Student: Which surface of the target does the binder cover?

Tutor: The target is the bacterial RQC P-site tRNA stabilizing factor. The nanobody covers a positively charged loop, neighboring strands bearing hydrophobic side chains, and parts of nearby helices. All structures and binding effects here are computed predictions, not measurements.

Student: The target sequence is: MRLDKFLKTSRVIKRRTLAKEVCDRGQVEVNGRIAKAGTVVKPGDVLLVRFGSKTLKVEILSVRENVPAKLAAEMYRLIEETT

The starting nanobody, numbered sequentially rather than by an antibody scheme, is: AVQLQASGGGFVQPGGSLRLSCAASGFTNSIYISGWFRQAPGKEREFVSAIRSSSGTTYYADSVKGRFTISRDNSKNTVYLQMNSLRAEDTATYYCARDLAWLPGDPSSESEYDVWGQGTQVTVSS

Here is the predicted structure of the unmutated complex.
């Protein structure tokens, strides 16, 4: 699954256009490497997302499509969050 | 899973006031948007107000600006809608909702909200 699609589908980032912009600004790492919006992600990958002073670190559990919004948080395991 | 409980509706005369509450359970994320929508009989559901819990930034539909005030109490995981100067056209079922995204969407867009409470009835009549 594309990184920007995963971020949107998992509800980490509500808007896919914002997910793409955040990736294009180098604010997302996949397994410790800065990634692009089109980077393919899979279960077991670790994401670090930065936005302003906030950060979110998650492990991908699932890349299923068409996940209902209230189940979207099951697509990942929260490792760490700062605000 | 997050659950929302809306309460505080009732019967009130024009010019009166009501305070609605939306209590959330099962929610531990400090970053979310809470919104209020309303639906009058035979009409589509419309945006009323929203608040970002982290910053306290507020949003209002033009029809309620200056009359309604949204607020939050993060310690109680509860959002309030203070409705003053009520009019007959405010008669509706009021719904609370939350956008649970870490980076959320447009607070006025109904489709951006992930979880919805049951409605509470507000009736404004002489």
């Amino acid at each position: 699954m594309r990184l920007d699609k995963f971020l949107k589908t998992s509800r980490v980032i509500k808007r896919r256009t914002l997910a793409k912009e955040v990736c294009d600004r180098g604010q997302v790492e996949v397994n410790g490497r800065i990634a692009k919006a089109g980077t393919v992600v899979k279960p077991g990958d670790v994401l670090l997302v930065r936005f302003g002073s906030k950060t979110l670190k998650v492990e991908i559990l699932s890349v299923r499509e068409n996940v209902p919004a209230k189940l979207a948080a099951e697509m990942y395991r929260l490792i760490e969050e700062t605000t | 899973a997050v659950q929302l409980q809306a309460s505080g509706g009732g019967f009130v005369q024009p010019g009166g006031s009501l305070r609605l509450s939306c209590a959330a359970s099962g929610f531990t994320n400090s970053i979310y948007i809470s919104g209020w929508f309303r639906q009058a009989p035979g009409k589509e559901r419309e945006f009323v107000s929203a608040i970002r819990s982290s910053s306290g930034t507020t949003y209002y539909a033009d029809s309620v600006k200056g009359r309604f005030t949204i607020s939050r109490d993060n310690s109680k995981n509860t959002v309030y809608l203070q409705m003053n100067s009520l009019r007959a056209e405010d008669t509706a079922t009021y719904y609370c909702a939350r956008d649970l995204a870490w980076l959320p969407g447009d607070p006025s867009s109904e489709s951006e909200y992930d979880v919805w409470g049951q409605g509470t009835q507000v009736t404004v009549s002489s």

Each round is compared with the template, the best design so far. What does phenylalanine in place of Pro104 in CDR3 do?

Tutor: It is expected to hurt badly. Proline only grazes the target's Lys14, yet the variant has no reliable bound pose. Proline's rigidity may help shape the loop.

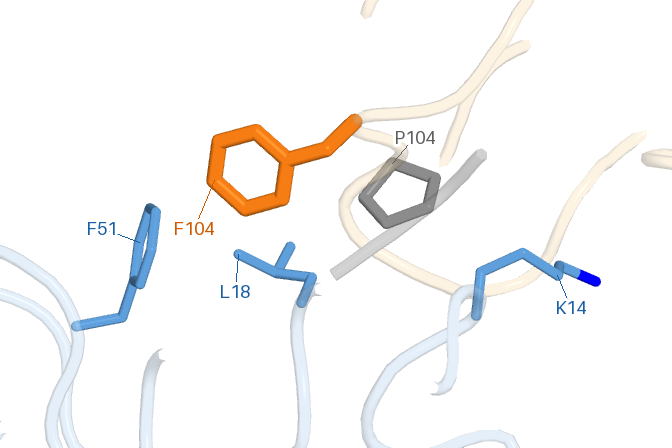
Phenylalanine (orange) in place of Pro104 (gray), overlaid on the earlier pose, with target Lys14, Leu18 and Phe51 (blue). Dashes in these pictures mark polar contacts in a single prediction; the description keeps to bonds found in a majority of the models.

Student: And serine in place of Asp114, also in CDR3?

Tutor: That is a predicted loss. Aspartate forms salt bridges with the target's Arg11 and Lys14 and rests against Ala69. The variant's pose is uncertain, but neutral serine presumably forfeits that charge pairing.

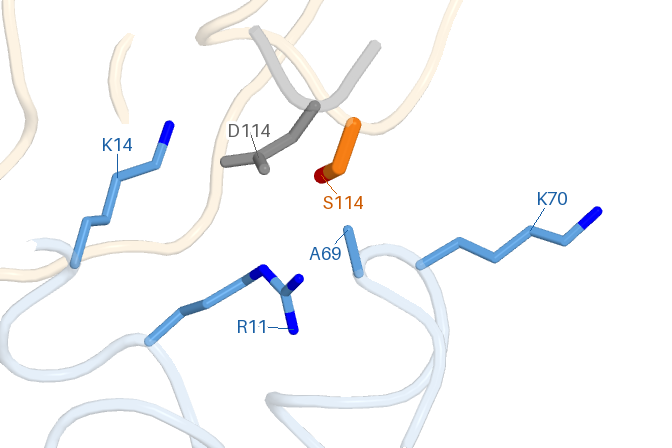
Serine in place of Asp114, with target Arg11, Lys14 and Ala69.

Student: What about lysine in place of Glu112 and asparagine in place of Asp114?

Tutor: The predicted effect is strongly negative. In the template, CDR3's Glu112 pairs with the target's Arg15 and hydrogen-bonds through its backbone to Lys14. No dependable pose emerges, plausibly because trading two acids for a base and an amide suits this positive surface poorly.

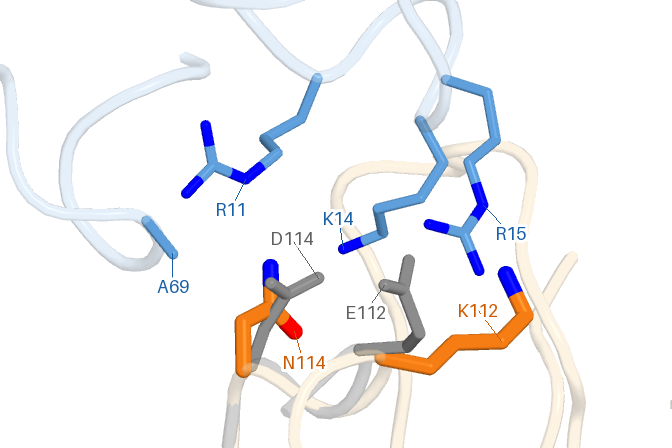
Lysine in place of Glu112 and asparagine in place of Asp114, overlaid on the earlier pose, with target Arg11, Lys14 and Arg15.

Student: Tyrosine in place of Ala101, phenylalanine in place of Trp102 and histidine in place of Pro104?

Tutor: This variant underperforms badly in silico. Ala101 sits against the target's Arg11 and Lys14. Trp102 nestles among target Val12, Val49, Phe51, Lys54, Thr55 and Leu56 and hydrogen-bonds to Glu81. Phenylalanine is smaller and lacks the ring NH, but with the pose unresolved and three mutations together, blame cannot be assigned.

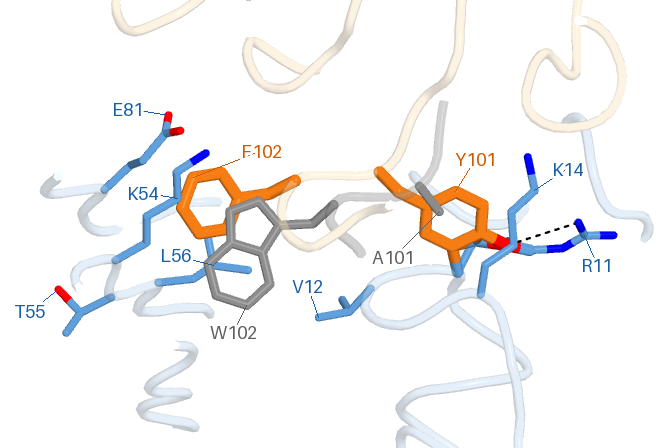
Tyrosine in place of Ala101 and phenylalanine in place of Trp102, with target Arg11, Lys14, Leu56 and Glu81.

Student: Valine in place of Leu103?

Tutor: Predicted binding is about unchanged, so the template stays. The shorter side chain keeps the target's Ile13 and Phe51 but loses Leu18, and a backbone hydrogen bond with Lys14 disappears. A new salt bridge from binder Glu112 to Lys14 may compensate.

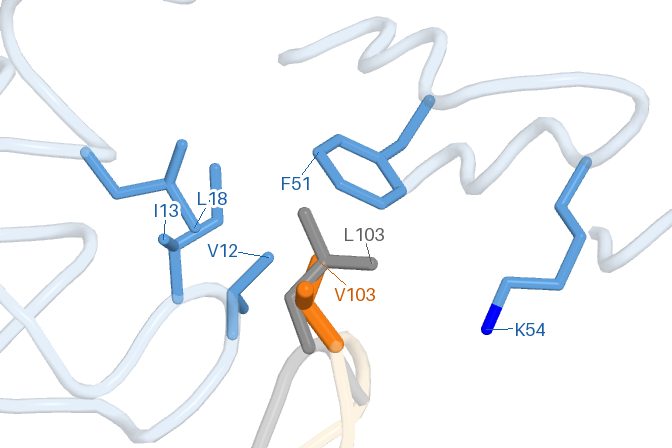
Valine in place of Leu103, with target Ile13, Leu18 and Phe51.

Student: In CDR1, how does lysine in place of Ser30 fare?

Tutor: It is expected to help, and becomes the template. Serine brushes the target's Thr83, while lysine brushes Glu81. Charge attraction is possible, but so faint a contact explains little.

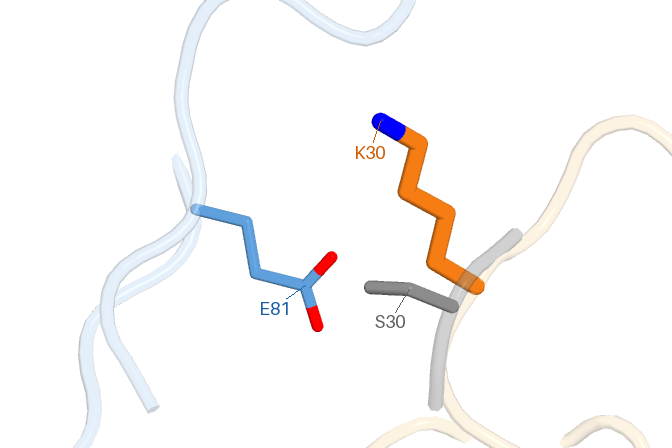
Lysine in place of Ser30, with the old binder overlaid on the new pose, and target Glu81.

Student: Tyrosine in place of Leu100, in CDR3?

Tutor: This is expected to be a weaker binder. Leucine skims the target's Arg11 and Ala69, and tyrosine merely skims Arg11 and Tyr76. Binder Ile31 gains packing on target Leu56 and Leu78, but binder Arg52 approaches target Lys54, a possible repulsion.

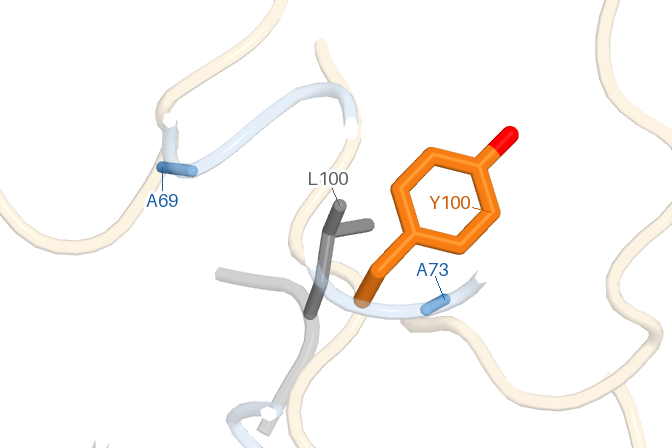
Tyrosine in place of Leu100, with target Ala69 and Ala73.

Student: What of glutamate in place of Asp99, isoleucine in place of Leu100 and valine in place of Leu103?

Tutor: Together they give a predicted gain and form the new template. Glu99 keeps the salt bridge to the target's Lys14 and now also lies against it. Ile100 packs against target Ala69 and Lys70, with a backbone hydrogen bond to Arg11, while Val103 retains Ile13 and Phe51. These additions may outweigh losing the Asp114 bridge to Lys14 and the Trp102 backbone bond to Val12.

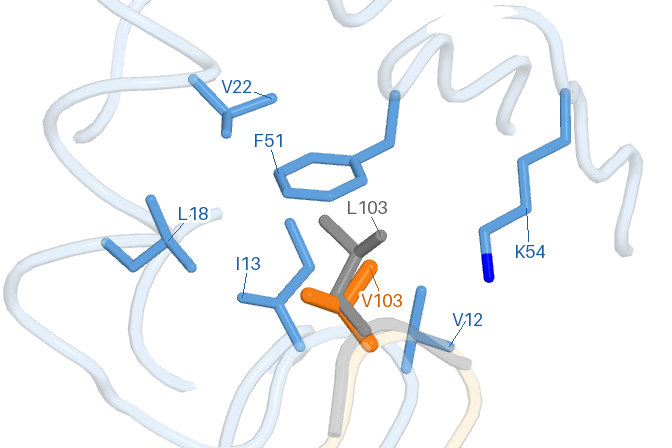
Valine in place of Leu103, with target Val12, Ile13 and Phe51.

Student: Leucine in place of Ile100, leucine in place of Val103 and tyrosine in place of Pro104?

Tutor: The predicted loss is large, and no convincing pose remains. Losing Ile100's contacts could matter, as could replacing the proline, which fares poorly in the first round too.

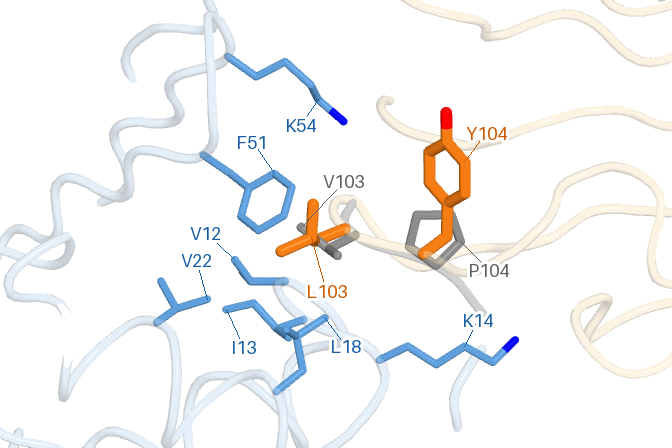
Leucine in place of Val103 and tyrosine in place of Pro104, with target Ile13, Lys14 and Phe51.

Student: Valine in place of Ile31, in CDR1?

Tutor: It underperforms in silico. In this template isoleucine lightly touches the target's Leu56, Tyr76 and Glu81, whereas valine reaches only Glu81. The extra carbon may provide useful hydrophobic contact.

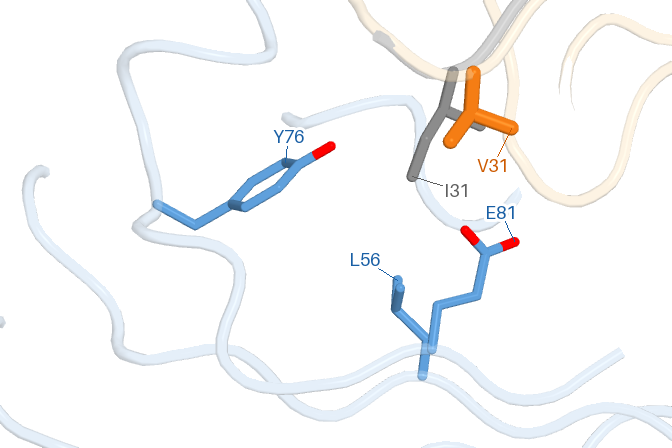
Valine in place of Ile31, with target Leu56, Tyr76 and Glu81.

Student: Leucine in place of Ile100, tyrosine in place of Trp102 and glutamine in place of Glu112?

Tutor: That is expected to be a much weaker binder, and its placement is uncertain. Glutamine cannot reproduce Glu112's salt bridges with target Lys14 and Arg15, and tyrosine may fill tryptophan's site poorly, but no mutation is isolated.

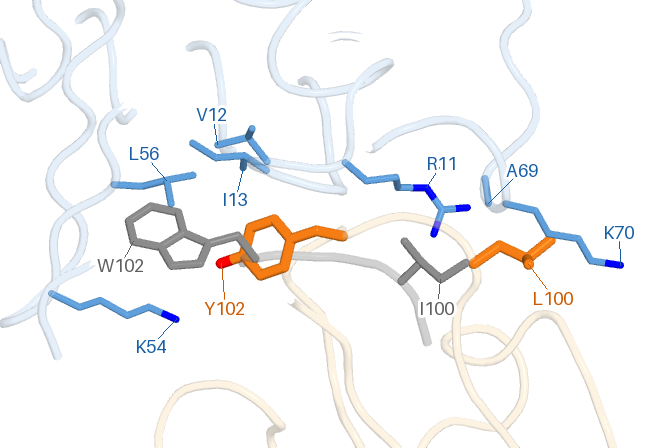
Leucine in place of Ile100 and tyrosine in place of Trp102, overlaid on the earlier pose, with target Arg11, Leu56 and Lys70.

Student: What about aspartate in place of Glu99 alone?

Tutor: It is expected to hurt greatly. The salt bridge with target Lys14 survives, but the packing goes, as does Ile100's backbone bond to Arg11. Trp102 and Asp114 regain their earlier contacts without rescuing it. Since charge is unchanged, glutamate's length seems to matter in this template.

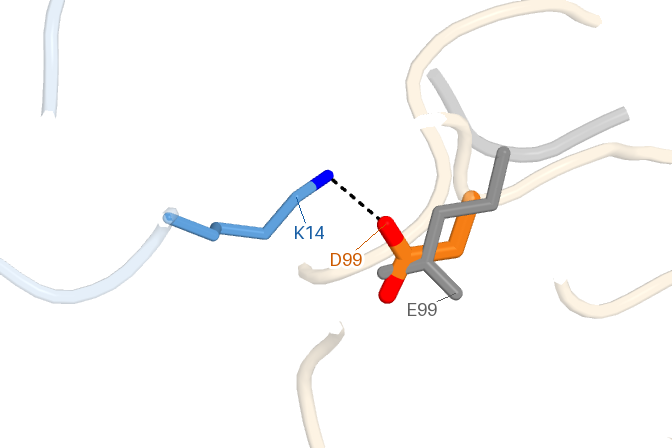
Aspartate in place of Glu99, with target Lys14.

Student: Aspartate in place of Asn29, histidine in place of Ser55 and valine in place of Trp102?

Tutor: The predicted effect is sharply negative, with no trustworthy pose. In the template, CDR1's Asn29 hydrogen-bonds to the backbone of target Lys70, and CDR2's Ser55 rests on Thr83. Shrinking tryptophan probably leaves its hydrophobic site underfilled, though the other mutations may contribute.

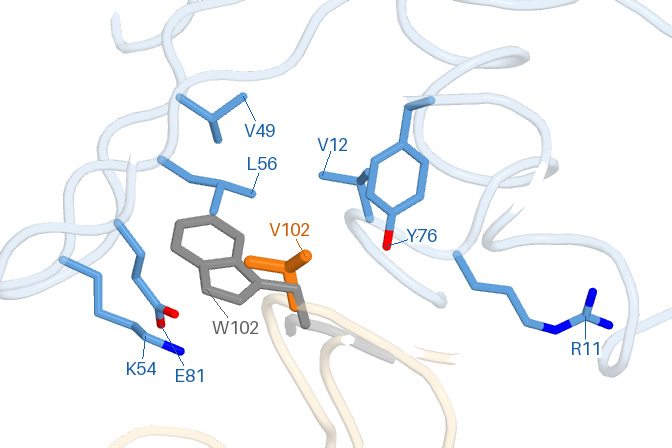
Valine in place of Trp102, with target Val12, Val49, Leu56 and Glu81.

Student: Proline in place of Ile100, leucine in place of Val103 and aspartate in place of Ser111?

Tutor: This round brings a large predicted loss. Proline keeps the target's Ala69 but loses Lys70 and the backbone bond to Arg11. Leu103 matches valine's contacts, and Asp111 only grazes target Lys14. Proline, which lacks a backbone NH, is the likeliest cause.

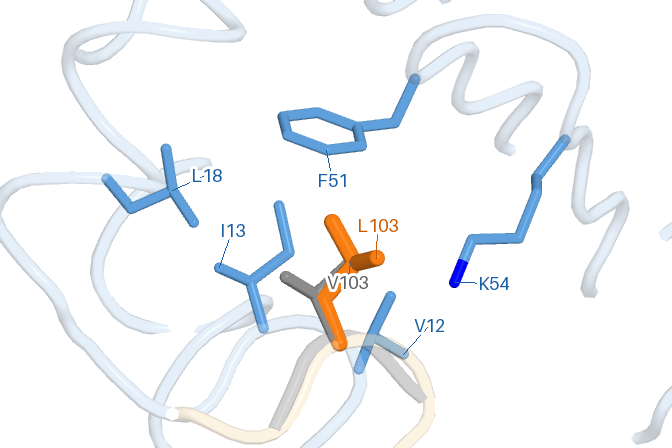
Leucine in place of Val103, with target Ile13, Leu18 and Phe51.

Student: Leucine in place of Val103 with tyrosine in place of Pro104?

Tutor: The pair underperforms severely in silico. Leucine adds contact with target Leu18, while tyrosine, like proline, hardly meets Lys14. Binder Ile100 loses its bond to Arg11, Glu112 its bridge to Lys14, and Val115 its packing on Lys70. Although other contacts return, this suggests the loop settles differently without proline.

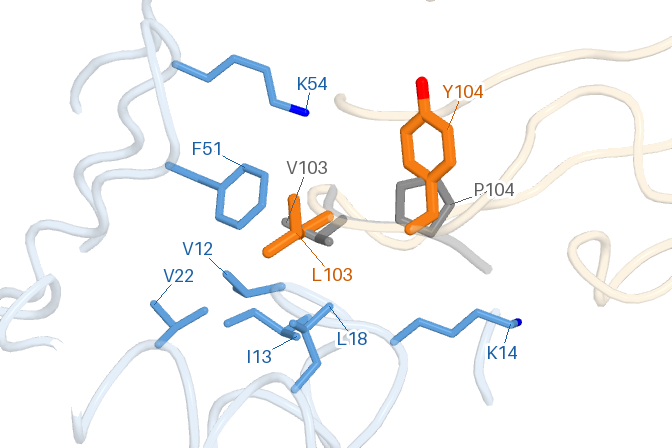
Leucine in place of Val103 and tyrosine in place of Pro104, with target Lys14, Leu18 and Phe51.

Student: Asparagine in place of Lys30 with leucine in place of Val103?

Tutor: The predicted effect is positive, and both enter the template. Neither residue at position 30 holds a steady contact, and leucine keeps valine's partners. Elsewhere, binder Asn29 gains a hydrogen bond to target Tyr76, and Trp102 trades a backbone bond to Lys54 for one with Val12. The benefit may be indirect, and neither mutation can take sole credit.

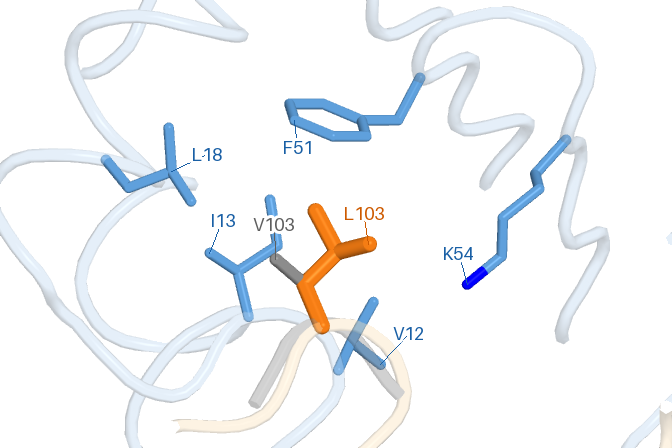
Leucine in place of Val103, with target Val12, Ile13 and Phe51.

Student: Which design is best overall?

Tutor: This latest template, expected to be a much stronger binder than the start. It carries asparagine in place of Ser30, glutamate in place of Asp99 and isoleucine in place of Leu100: AVQLQASGGGFVQPGGSLRLSCAASGFTNNIYISGWFRQAPGKEREFVSAIRSSSGTTYYADSVKGRFTISRDNSKNTVYLQMNSLRAEDTATYYCAREIAWLPGDPSSESEYDVWGQGTQVTVSS

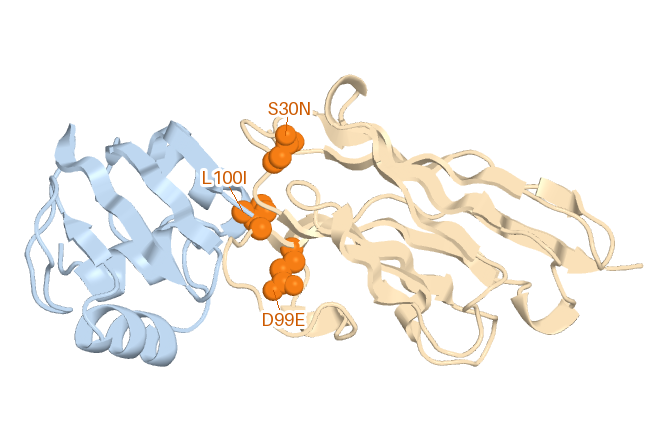
The final complex, with the target pale blue, the binder pale orange and side chains differing from the start as orange spheres.

Student: So what does this target want from a binder?

Tutor: The predictions favor an interface carried by CDR3. Its hydrophobic center is tryptophan at 102 and leucine or valine at 103, both also bonding through their backbones to the target's loop. Around them, binder Glu99, Glu112 and Asp114 complement the target's Arg11, Lys14 and Arg15, with the longer acid preferred at 99. Isoleucine is favored at 31 and, alongside Glu99, at 100, and proline at 104 despite its scant contact. The predictions argue against neutralizing or reversing the acids, shrinking Trp102, placing tyrosine or proline at 100, and putting an aromatic ring at 104.